# Reading a Helical Minibinder Against an SMc04008-like Domain

The target is an SMc04008-like domain-containing protein. The binder is an 83-residue minibinder, changed a little at a time. Everything below, structures and outcomes alike, is computed; nothing has been measured in an assay.

Target sequence: MDDQTRLELEAAAFRTLRAHLMEKRADVQNIDMMNLAGFCRNCLSRWVQEAANARGIEMSKEDAREMFYGMPYDDWKAQNQTEASADQQAAFTKSFAENVGPKD

Starting binder sequence: SRELRREARRKFAEFAELFLKNYKAISPSPELKAKFEEFKAALIALLKERGTEEDKRIIEALEKFDANDGEELLFYYWEAMSQ

In silico complex, binder last:
């Protein structure tokens, strides 16, 4: 497989991932993603920004977030982000303790 | 060093508690900003001591973060501490 085809396949998969998170599962909170897998929508947008900057394309974090979310991030947060529940906070403590806790 | 890892964990816990308590807030409070910077500094100190090429790349990213980047800081904490 050549490099151009690989890039096109990776881009197609990323577009599907983004569409799923933003159009079908906007109910999934960023904290839920962090608790499950250690990253979230803000991480994904940051990775796009970092890739752009590495290639000499100027992109601010606000630009990258707006591109990923389809609106200014503060607006998306106001519409979709909820208080972290006691269960979500407990899941956070468990997830990080299990994956990055003390290695006694 | 163990001391630097323990300090990073302590600052993580302080930041994370406040971050989750105020998860819906649009803008970080001054207190959250302070905890963010303390946590970032502690993580950077640990990574400088370790000194791997990946650690140096992570430091470069962290130096560009501000308190609106809480999840990204937690991502890099996860990456750094799981090694």
């Amino acid at each position: 497989m050549d490099d151009q085809t690989r890039l096109e396949l990776e881009a197609a998969a990323f577009r599907t991932l983004r569409a799923h998170l933003m159009e079908k599962r906007a109910d999934v909170q960023n904290i839920d993603m962090m608790n499950l897998a250690g990253f979230c929508r803000n991480c994904l947008s940051r990775w796009v920004q970092e890739a752009a900057n590495a290639r000499g394309i100027e992109m601010s974090k606000e630009d990258a977030r707006e591109m990923f979310y389809g609106m200014p991030y503060d607006d998306w947060k106001a519409q979709n982000q909820t208080e972290a529940s006691a269960d979500q906070q407990a899941a956070f403590t468990k997830s990080f303790a299990e994956n990055v806790g003390p290695k006694d | 060093s163990r001391e630097l890892r323990r300090e990073a964990r302590r600052k993580f816990a302080e930041f994370a508690e406040l971050f989750l308590k105020n998860y819906k807030a649009i803008s970080p409070s001054p207190e959250l900003k302070a905890k963010f910077e303390e946590f970032k500094a502690a993580l950077i100190a640990l990574l400088k001591e370790r000194g791997t090429e990946e650690d140096k790349r992570i430091i470069e990213a962290l130096e560009k973060f501000d308190a609106n980047d809480g999840e990204e800081l937690l991502f890099y904490y996860w990456e750094a501490m799981s090694q």

## The site

The target offers three kinds of surface. Phe92 and Phe96 form a greasy, aromatic patch with Ile31, Ala97 and Val100 nearby. Arg46, Lys61 and Arg65 make a positively charged area. Between Asp74 and Ala84 lies a more polar edge that includes Lys77 and Gln81.

The binder's helix 1 and helix 4 both lean on the aromatic patch. The loop after helix 1 (Tyr23 to Ile26) follows the polar edge, and the loop before helix 4 (Phe65 to Asp69) faces the positive charges. In each round, changes are made to the best design so far, called the baseline.

## The far end of helix 4 and the loop after helix 1

Claim: the S82A variant is a better binder than the baseline. Agree or disagree?

Result: Disagree; it is predicted to bind about equally well, so the baseline stays. Ser82, near the end of helix 4, only brushes the target's Asn99 and Val100, and Ala82 keeps a light touch on Val100. Arg9's hydrogen bond to the backbone of Gly101 also disappears from the model. Probably so small a side chain at the fringe has little to lose.

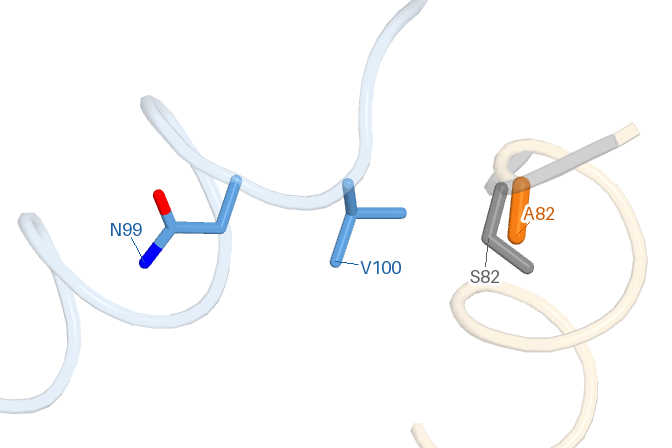
Close-up of S82A, with the old side chain in gray, the new one in orange and the target's Asn99 and Val100 in blue. Throughout, dashed lines are the polar contacts of just the one model drawn; only those that persist from model to model count as bonds in the text.

Compare the R9P/Y23F variant with the baseline: which binds the target more tightly?

Result: The baseline does, by prediction, and it is kept. In helix 1, Arg9 hydrogen-bonds to the backbone of Gly101 and rests on Pro102; Pro9 has no steady contact. In the loop, Phe23 still packs on Ile31, Gln81 and Ala84, and its backbone still bonds to Gln81. What goes is the side chain's hydrogen bond to the backbone of Ile31, presumably because phenylalanine has no hydroxyl. The two losses cannot be weighed separately.

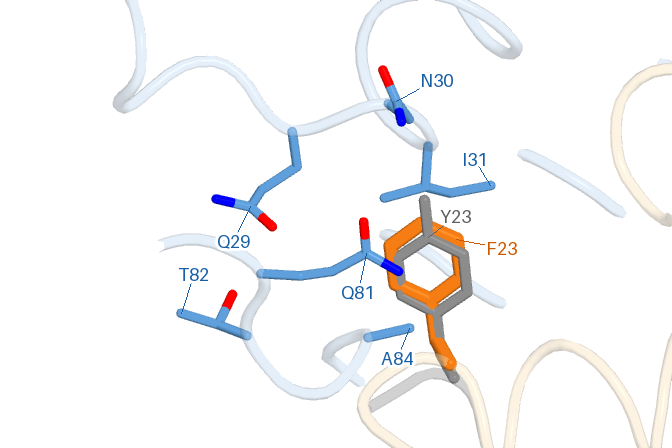
Close-up of Y23F beside the target's Asn30, Ile31 and Gln81.

Would the K24A/A25D variant be a stronger or a weaker candidate for binding the target?

Result: Stronger, according to the prediction, and it becomes the new baseline. Ala24 still packs on Thr82 and Glu83, and residue 25 still bonds to Lys77 through its backbone. Elsewhere the model even loses contacts, including a salt bridge from Asp69 to Arg46. The contacts therefore don't explain the gain. One possibility is that Asp25 places a negative charge usefully near Lys77, though no side-chain bond is seen.

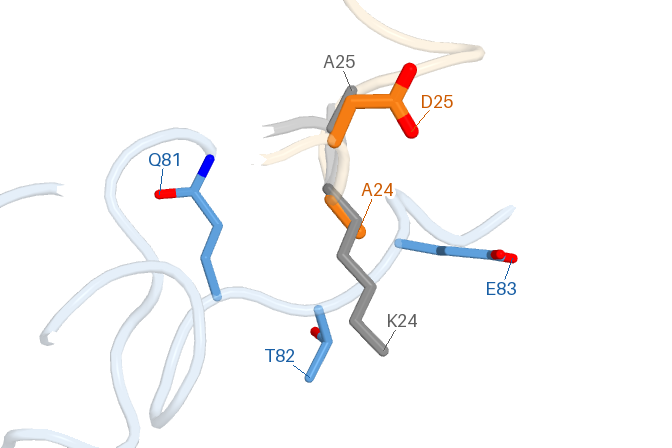
Close-up of K24A/A25D near the target's Gln81, Thr82 and Glu83.

## The aromatic patch and the positively charged area

Does L20M/N68D improve binding to the target?

Result: No, it's predicted to be roughly neutral, and the baseline stays. Met20, in helix 1, packs on Ile31, Gln89 and Phe92 just as Leu20 does. Residue 68, in the loop before helix 4, keeps its backbone hydrogen bond to Arg65. Both swaps probably pass quietly because methionine is also greasy and of similar size, while position 68 works through its backbone.

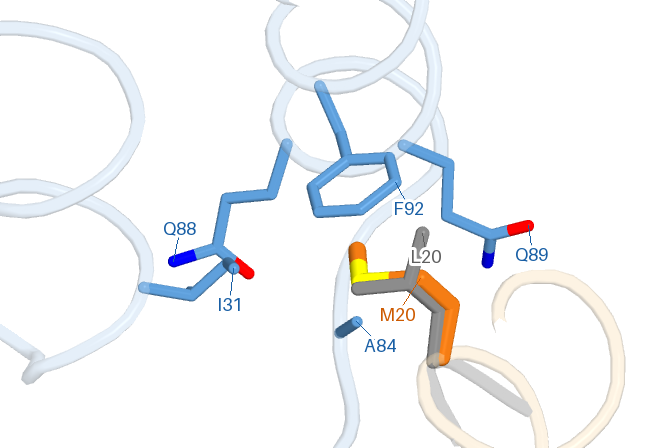
Close-up of L20M with the target's Ile31, Gln89 and Phe92.

What's the effect of W78Y on binding to the target?

Result: Positive, as predicted, and Tyr78 joins the baseline. In helix 4, Trp78 spreads over Met34, Gly38, Ser95, Phe96 and Val100; Tyr78 keeps only Phe96 and Val100. Meanwhile the binder's Phe12 gains Ala97 and Leu74 gains Phe96, though Tyr77 loses Phe96. A smaller aromatic ring may let its neighbours settle closer, so fewer contacts at one position need not mean a poorer design.

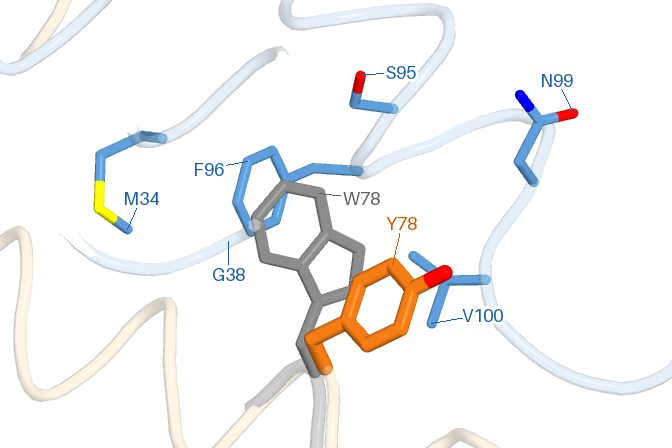
Close-up of W78Y with the target's Met34, Phe96 and Val100.

Claim: the F65L variant is a better binder than the baseline. Agree or disagree?

Result: Disagree; it is predicted to bind worse, and Phe65 stays. This loop residue packs on Arg46, whereas Leu65 only grazes it. Leucine is smaller and has no ring, so it likely offers Arg46 too little surface. Phe12 also loses Ala97, while Tyr78 picks up Asn99.

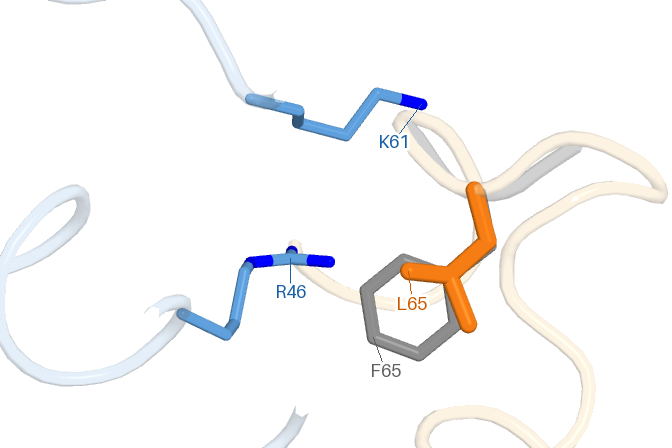
Close-up of F65L with the target's Arg46 and Lys61.

Compare the F19M/D69S variant with the baseline: which binds the target more tightly?

Result: The baseline does, by a wide predicted margin, and it is retained. The variant has no dependable modelled placement, so only the old contacts can be read. Phe19, in helix 1, lightly touches Ile31 and Phe92. Asp69 forms salt bridges with Arg46, Lys61 and Arg65. Serine carries no charge to replace those, a likely part of the damage, but the share due to F19M is unknown.

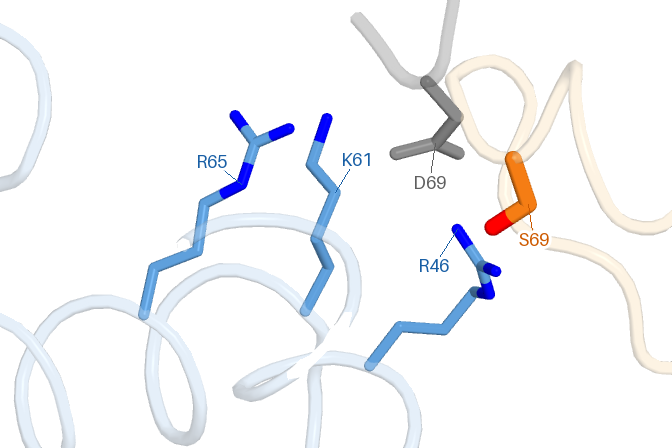
Close-up of D69S with the target's Arg46, Lys61 and Arg65.

## Helix 4, helix 1 and their fringes

S82A returns, now on a baseline carrying Ala24, Asp25 and Tyr78. Would this variant be a stronger or a weaker candidate for binding the target?

Result: Weaker, the prediction says, so Ser82 stays. Ser82 has no steady contact here, and Ala82 grazes Val100 and Gly101. Arg6 gains packing on Asp104 and Met81 gains a backbone-to-backbone hydrogen bond with Gly101, while Phe12 loses Ala97. These contacts don't account for the drop. The same change was neutral on the earlier baseline, so its effect seems to depend on its surroundings.

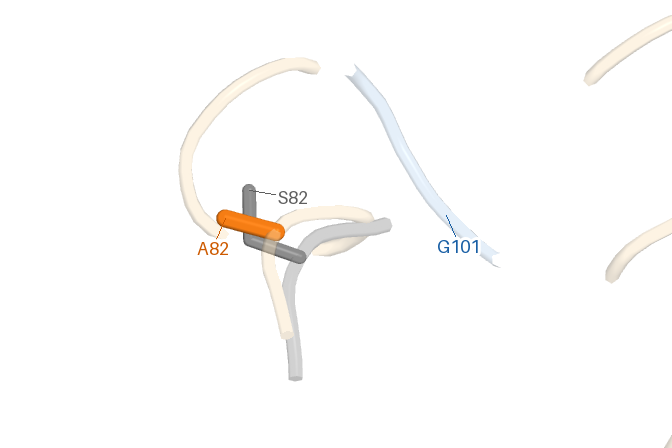
Close-up of S82A on the later baseline, with the target's Gly101.

Does F19W/D66E improve binding to the target?

Result: No, the prediction is roughly neutral, and neither change is carried forward. Trp19 packs on Ile31, where Phe19 made only light contact. Glu66, in the loop before helix 4, keeps the salt bridge to Lys61, plausibly because it has the same charge as aspartate. Other contacts are traded: Leu74 gains Met34, for instance, while residue 68 loses its backbone bond to Arg65.

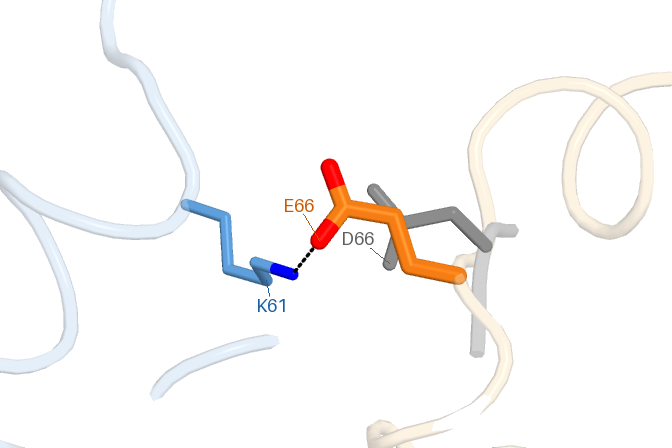
Close-up of D66E with the target's Lys61.

What's the effect of E71Q/L74A on binding to the target?

Result: Negative, and strongly so by prediction; the baseline stands. No reliable pose emerges for the variant. In the baseline's helix 4, Glu71 packs on Met34 and Cys40 and hydrogen-bonds to Asn42, while Leu74 packs on Phe92 and Phe96. Alanine is much smaller than leucine and probably gives up greasy contact with that patch. How much E71Q adds is not separable.

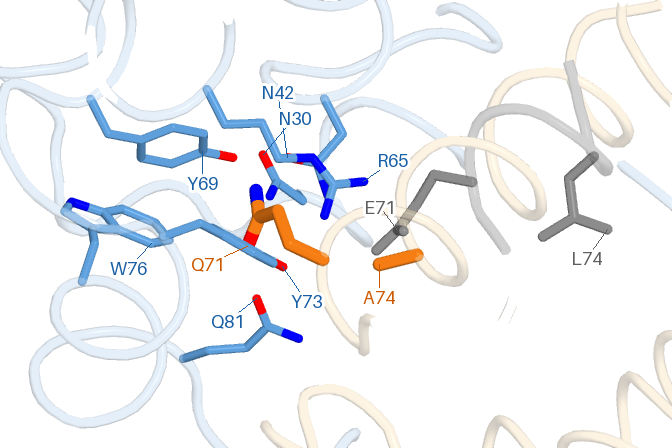
Close-up of E71Q/L74A, the variant laid onto the earlier design's pose, with the target's Asn30, Asn42 and Tyr73.

Claim: the R5V/A16D variant is a better binder than the baseline. Agree or disagree?

Result: Disagree; it is predicted to bind far worse, and it is dropped. Again the variant's position on the target is uncertain. Both residues sit in helix 1: Arg5 lightly touches Gly101, Pro102 and Asp104, and Ala16 packs on Phe92. Setting a charged aspartate against that aromatic ring is a likely problem, but the pair was only tried together.

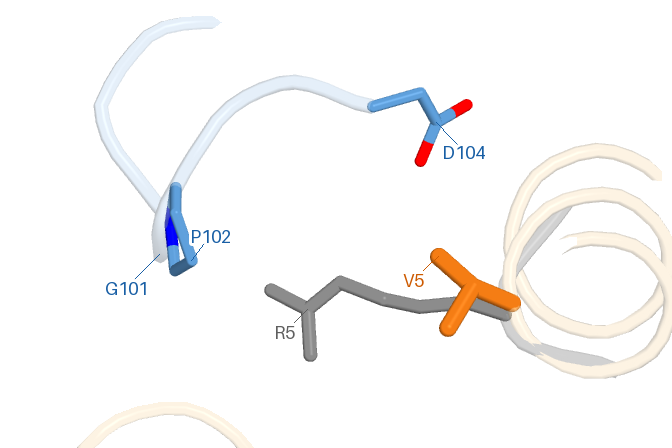
Close-up of R5V, the variant laid onto the earlier design's pose, with the target's Gly101, Pro102 and Asp104.

Compare the A24Y/Y78I variant with the baseline: which binds the target more tightly?

Result: The baseline does, by a large predicted margin, and remains in place. Tyr24 actually gains contacts, packing on Gln81 through Ala84 and hydrogen-bonding to the backbone of Thr82 and Ala84. But nearby Ile26 loses Asp74, Lys77 and Ala78, perhaps because the bulky newcomer shifts the loop. In helix 4, Ile78 keeps Phe96, gains Gly38 and loses Val100.

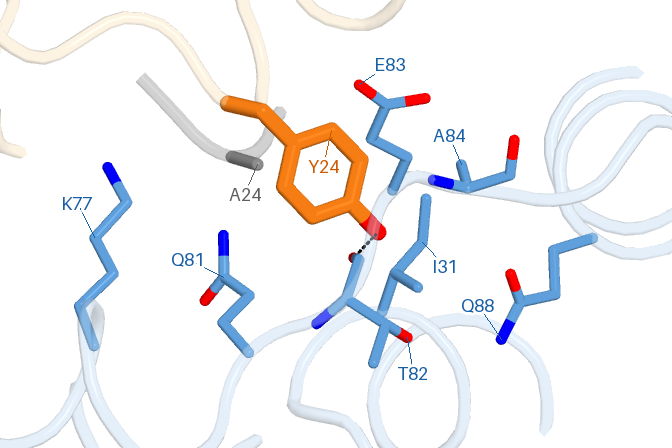
Close-up of A24Y with the target's Gln81, Thr82, Glu83 and Ala84.

## Helix 1 and the loop before helix 4

Would the L20K/N68Y variant be a stronger or a weaker candidate for binding the target?

Result: Much weaker, by prediction, so the baseline is unchanged. Lys20 keeps Gln89 and gains a hydrogen bond to Thr93, but gives up Phe92. A charged side chain probably suits this greasy spot poorly. Tyr68 keeps the backbone bond to Arg65, so the contacts show no direct loss there, though its share remains open.

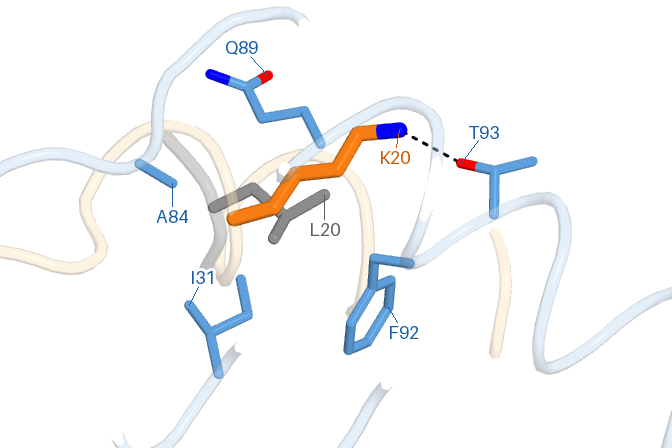
Close-up of L20K with the target's Gln89, Phe92 and Thr93.

Does A61Q/F65W improve binding to the target?

Result: No, it is predicted to make binding far worse, and both residues revert. Ala61, in helix 3, barely reaches Glu50, and Gln61 has no steady contact. Trp65 loses the packing on Arg46, perhaps because it is too large for the space Phe65 uses. Ala16 also loses Phe92, and residue 25 loses its backbone bond to Lys77.

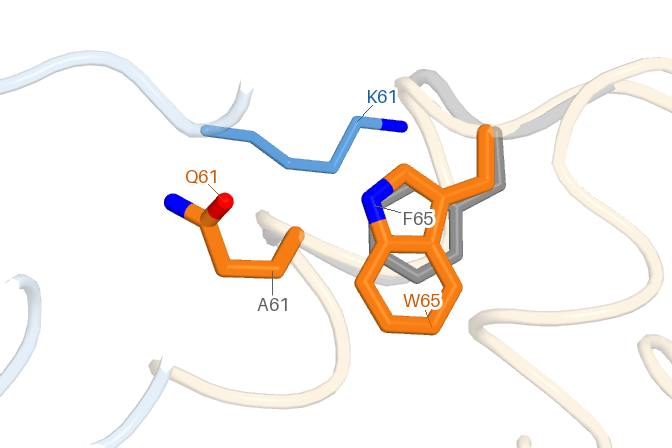
Close-up of A61Q/F65W, the old binder laid onto the new pose, with the target's Lys61.

What's the effect of L20I/E71D on binding to the target?

Result: Negative, with a large predicted drop, so neither change is kept. Ile20 packs on Ile31, Ala84, Gln89 and Phe92, more than Leu20 manages. Asp71 keeps Cys40 and the hydrogen bond to Asn42 but loses Met34, presumably because its side chain is shorter. Phe12 also comes away from Phe92 and Ala97. These losses may matter, but hardly explain so large a fall.

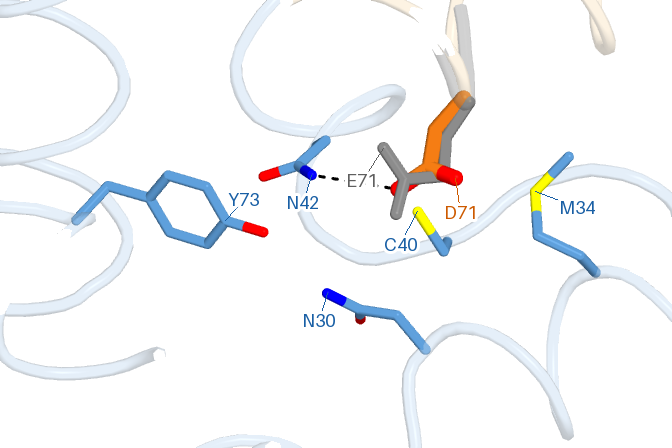
Close-up of E71D with the target's Met34, Cys40 and Asn42.

## Helix 4 over Arg46, and the loop after helix 1

Claim: the F12M/E72D variant is a better binder than the baseline. Agree or disagree?

Result: Agree, it is predicted to bind better, and both changes enter the baseline. Met12, in helix 1, still packs on Phe92, Phe96 and Ala97. Asp72, in helix 4, keeps its salt bridges to Arg46 and Arg65 while losing Asn42. Preserved greasiness and charge may explain why the swaps are tolerated. The gain itself is less clear, though Tyr76 now hydrogen-bonds to Arg46.

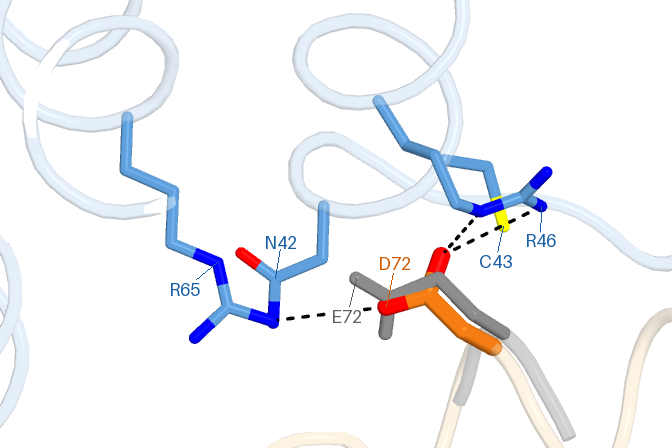
Close-up of E72D with the target's Asn42, Arg46 and Arg65.

Compare the Y23Q/D25K variant with the baseline: which binds the target more tightly?

Result: The baseline does, and the predicted gap is large, so it holds. Gln23 keeps its backbone bond to Gln81 and finds the backbone of Thr82, but loses the hydrogen bond to Ile31's backbone and the packing on Ile31. Lys25 loses the backbone bond to Lys77, where two positive charges probably repel. The changes share the blame.

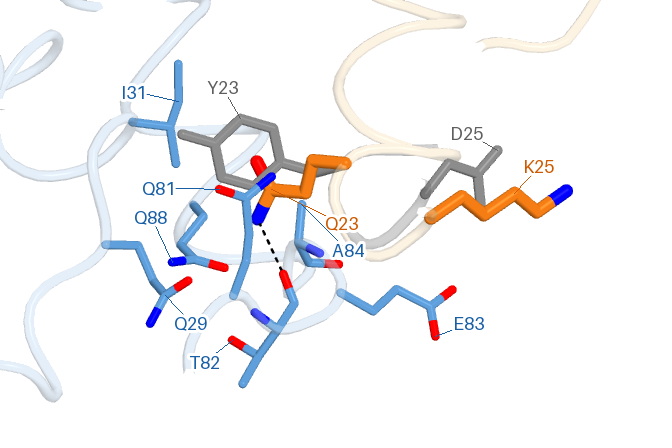
Close-up of Y23Q/D25K with the target's Ile31, Gln81 and Thr82.

Would the D25A/D72F variant be a stronger or a weaker candidate for binding the target?

Result: Much weaker, by prediction, and the baseline stays. Ala25 keeps the backbone bond to Lys77, though neighbouring Ile26 loses its contacts there. Phe72 packs on Cys43, Arg46, Trp47 and Glu50 but cannot form the salt bridges to Arg46 and Arg65. That lost charge is a plausible cause, with D25A's part unresolved.

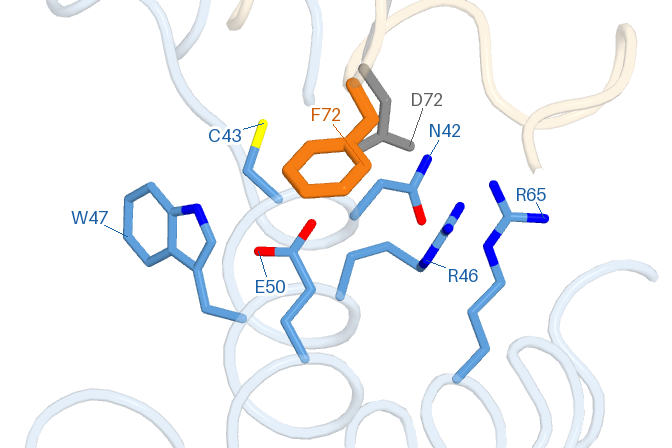
Close-up of D72F with the target's Arg46, Trp47 and Arg65.

## The whole interface

The overall best design carries F12M, K24A, A25D, E72D and W78Y, and is predicted to be far better than the start.

Final binder sequence: SRELRREARRKMAEFAELFLKNYADISPSPELKAKFEEFKAALIALLKERGTEEDKRIIEALEKFDANDGEDLLFYYYEAMSQ

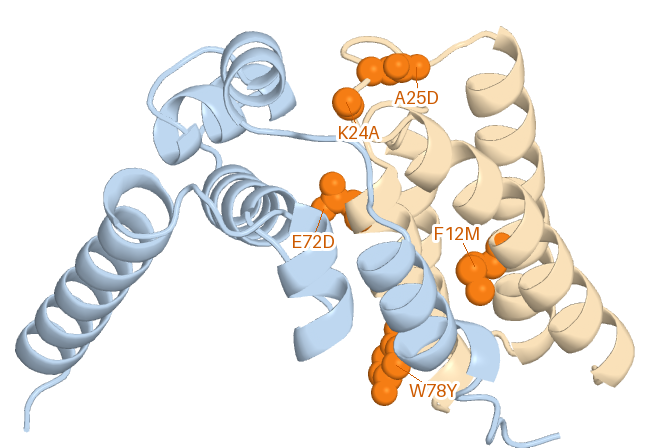
The whole final complex, with the target in pale blue, the binder in pale orange and the side chains that differ from the start as orange spheres.

## What this target wants from a binder

The predictions favor greasy side chains over Phe92 and Phe96: methionine at 12, leucine at 20 and 74, and small alanine at 16. Methionine also passes at 20. Position 78 favors tyrosine over tryptophan; isoleucine appeared only in a poor pair.

Facing Arg46, Lys61 and Arg65, they favor negative charge at 66, 69 and 72, with phenylalanine at 65. Leucine there is worse by itself, and tryptophan fared badly alongside A61Q. Glu71 is best left alone, though both of its replacements came with a second change.

Along the polar edge, tyrosine at 23 combines ring packing with a hydrogen bond to Ile31's backbone. Small alanine at 24 and aspartate at 25 belong to a favored pair, although neither was isolated.

What to avoid, on these predictions, is charge against the aromatic patch, positive charge beside Lys77, and loss of negative charge near the arginines. Extra contacts alone are a poor guide: Tyr24 and Phe72 both gained some in variants predicted to be far worse.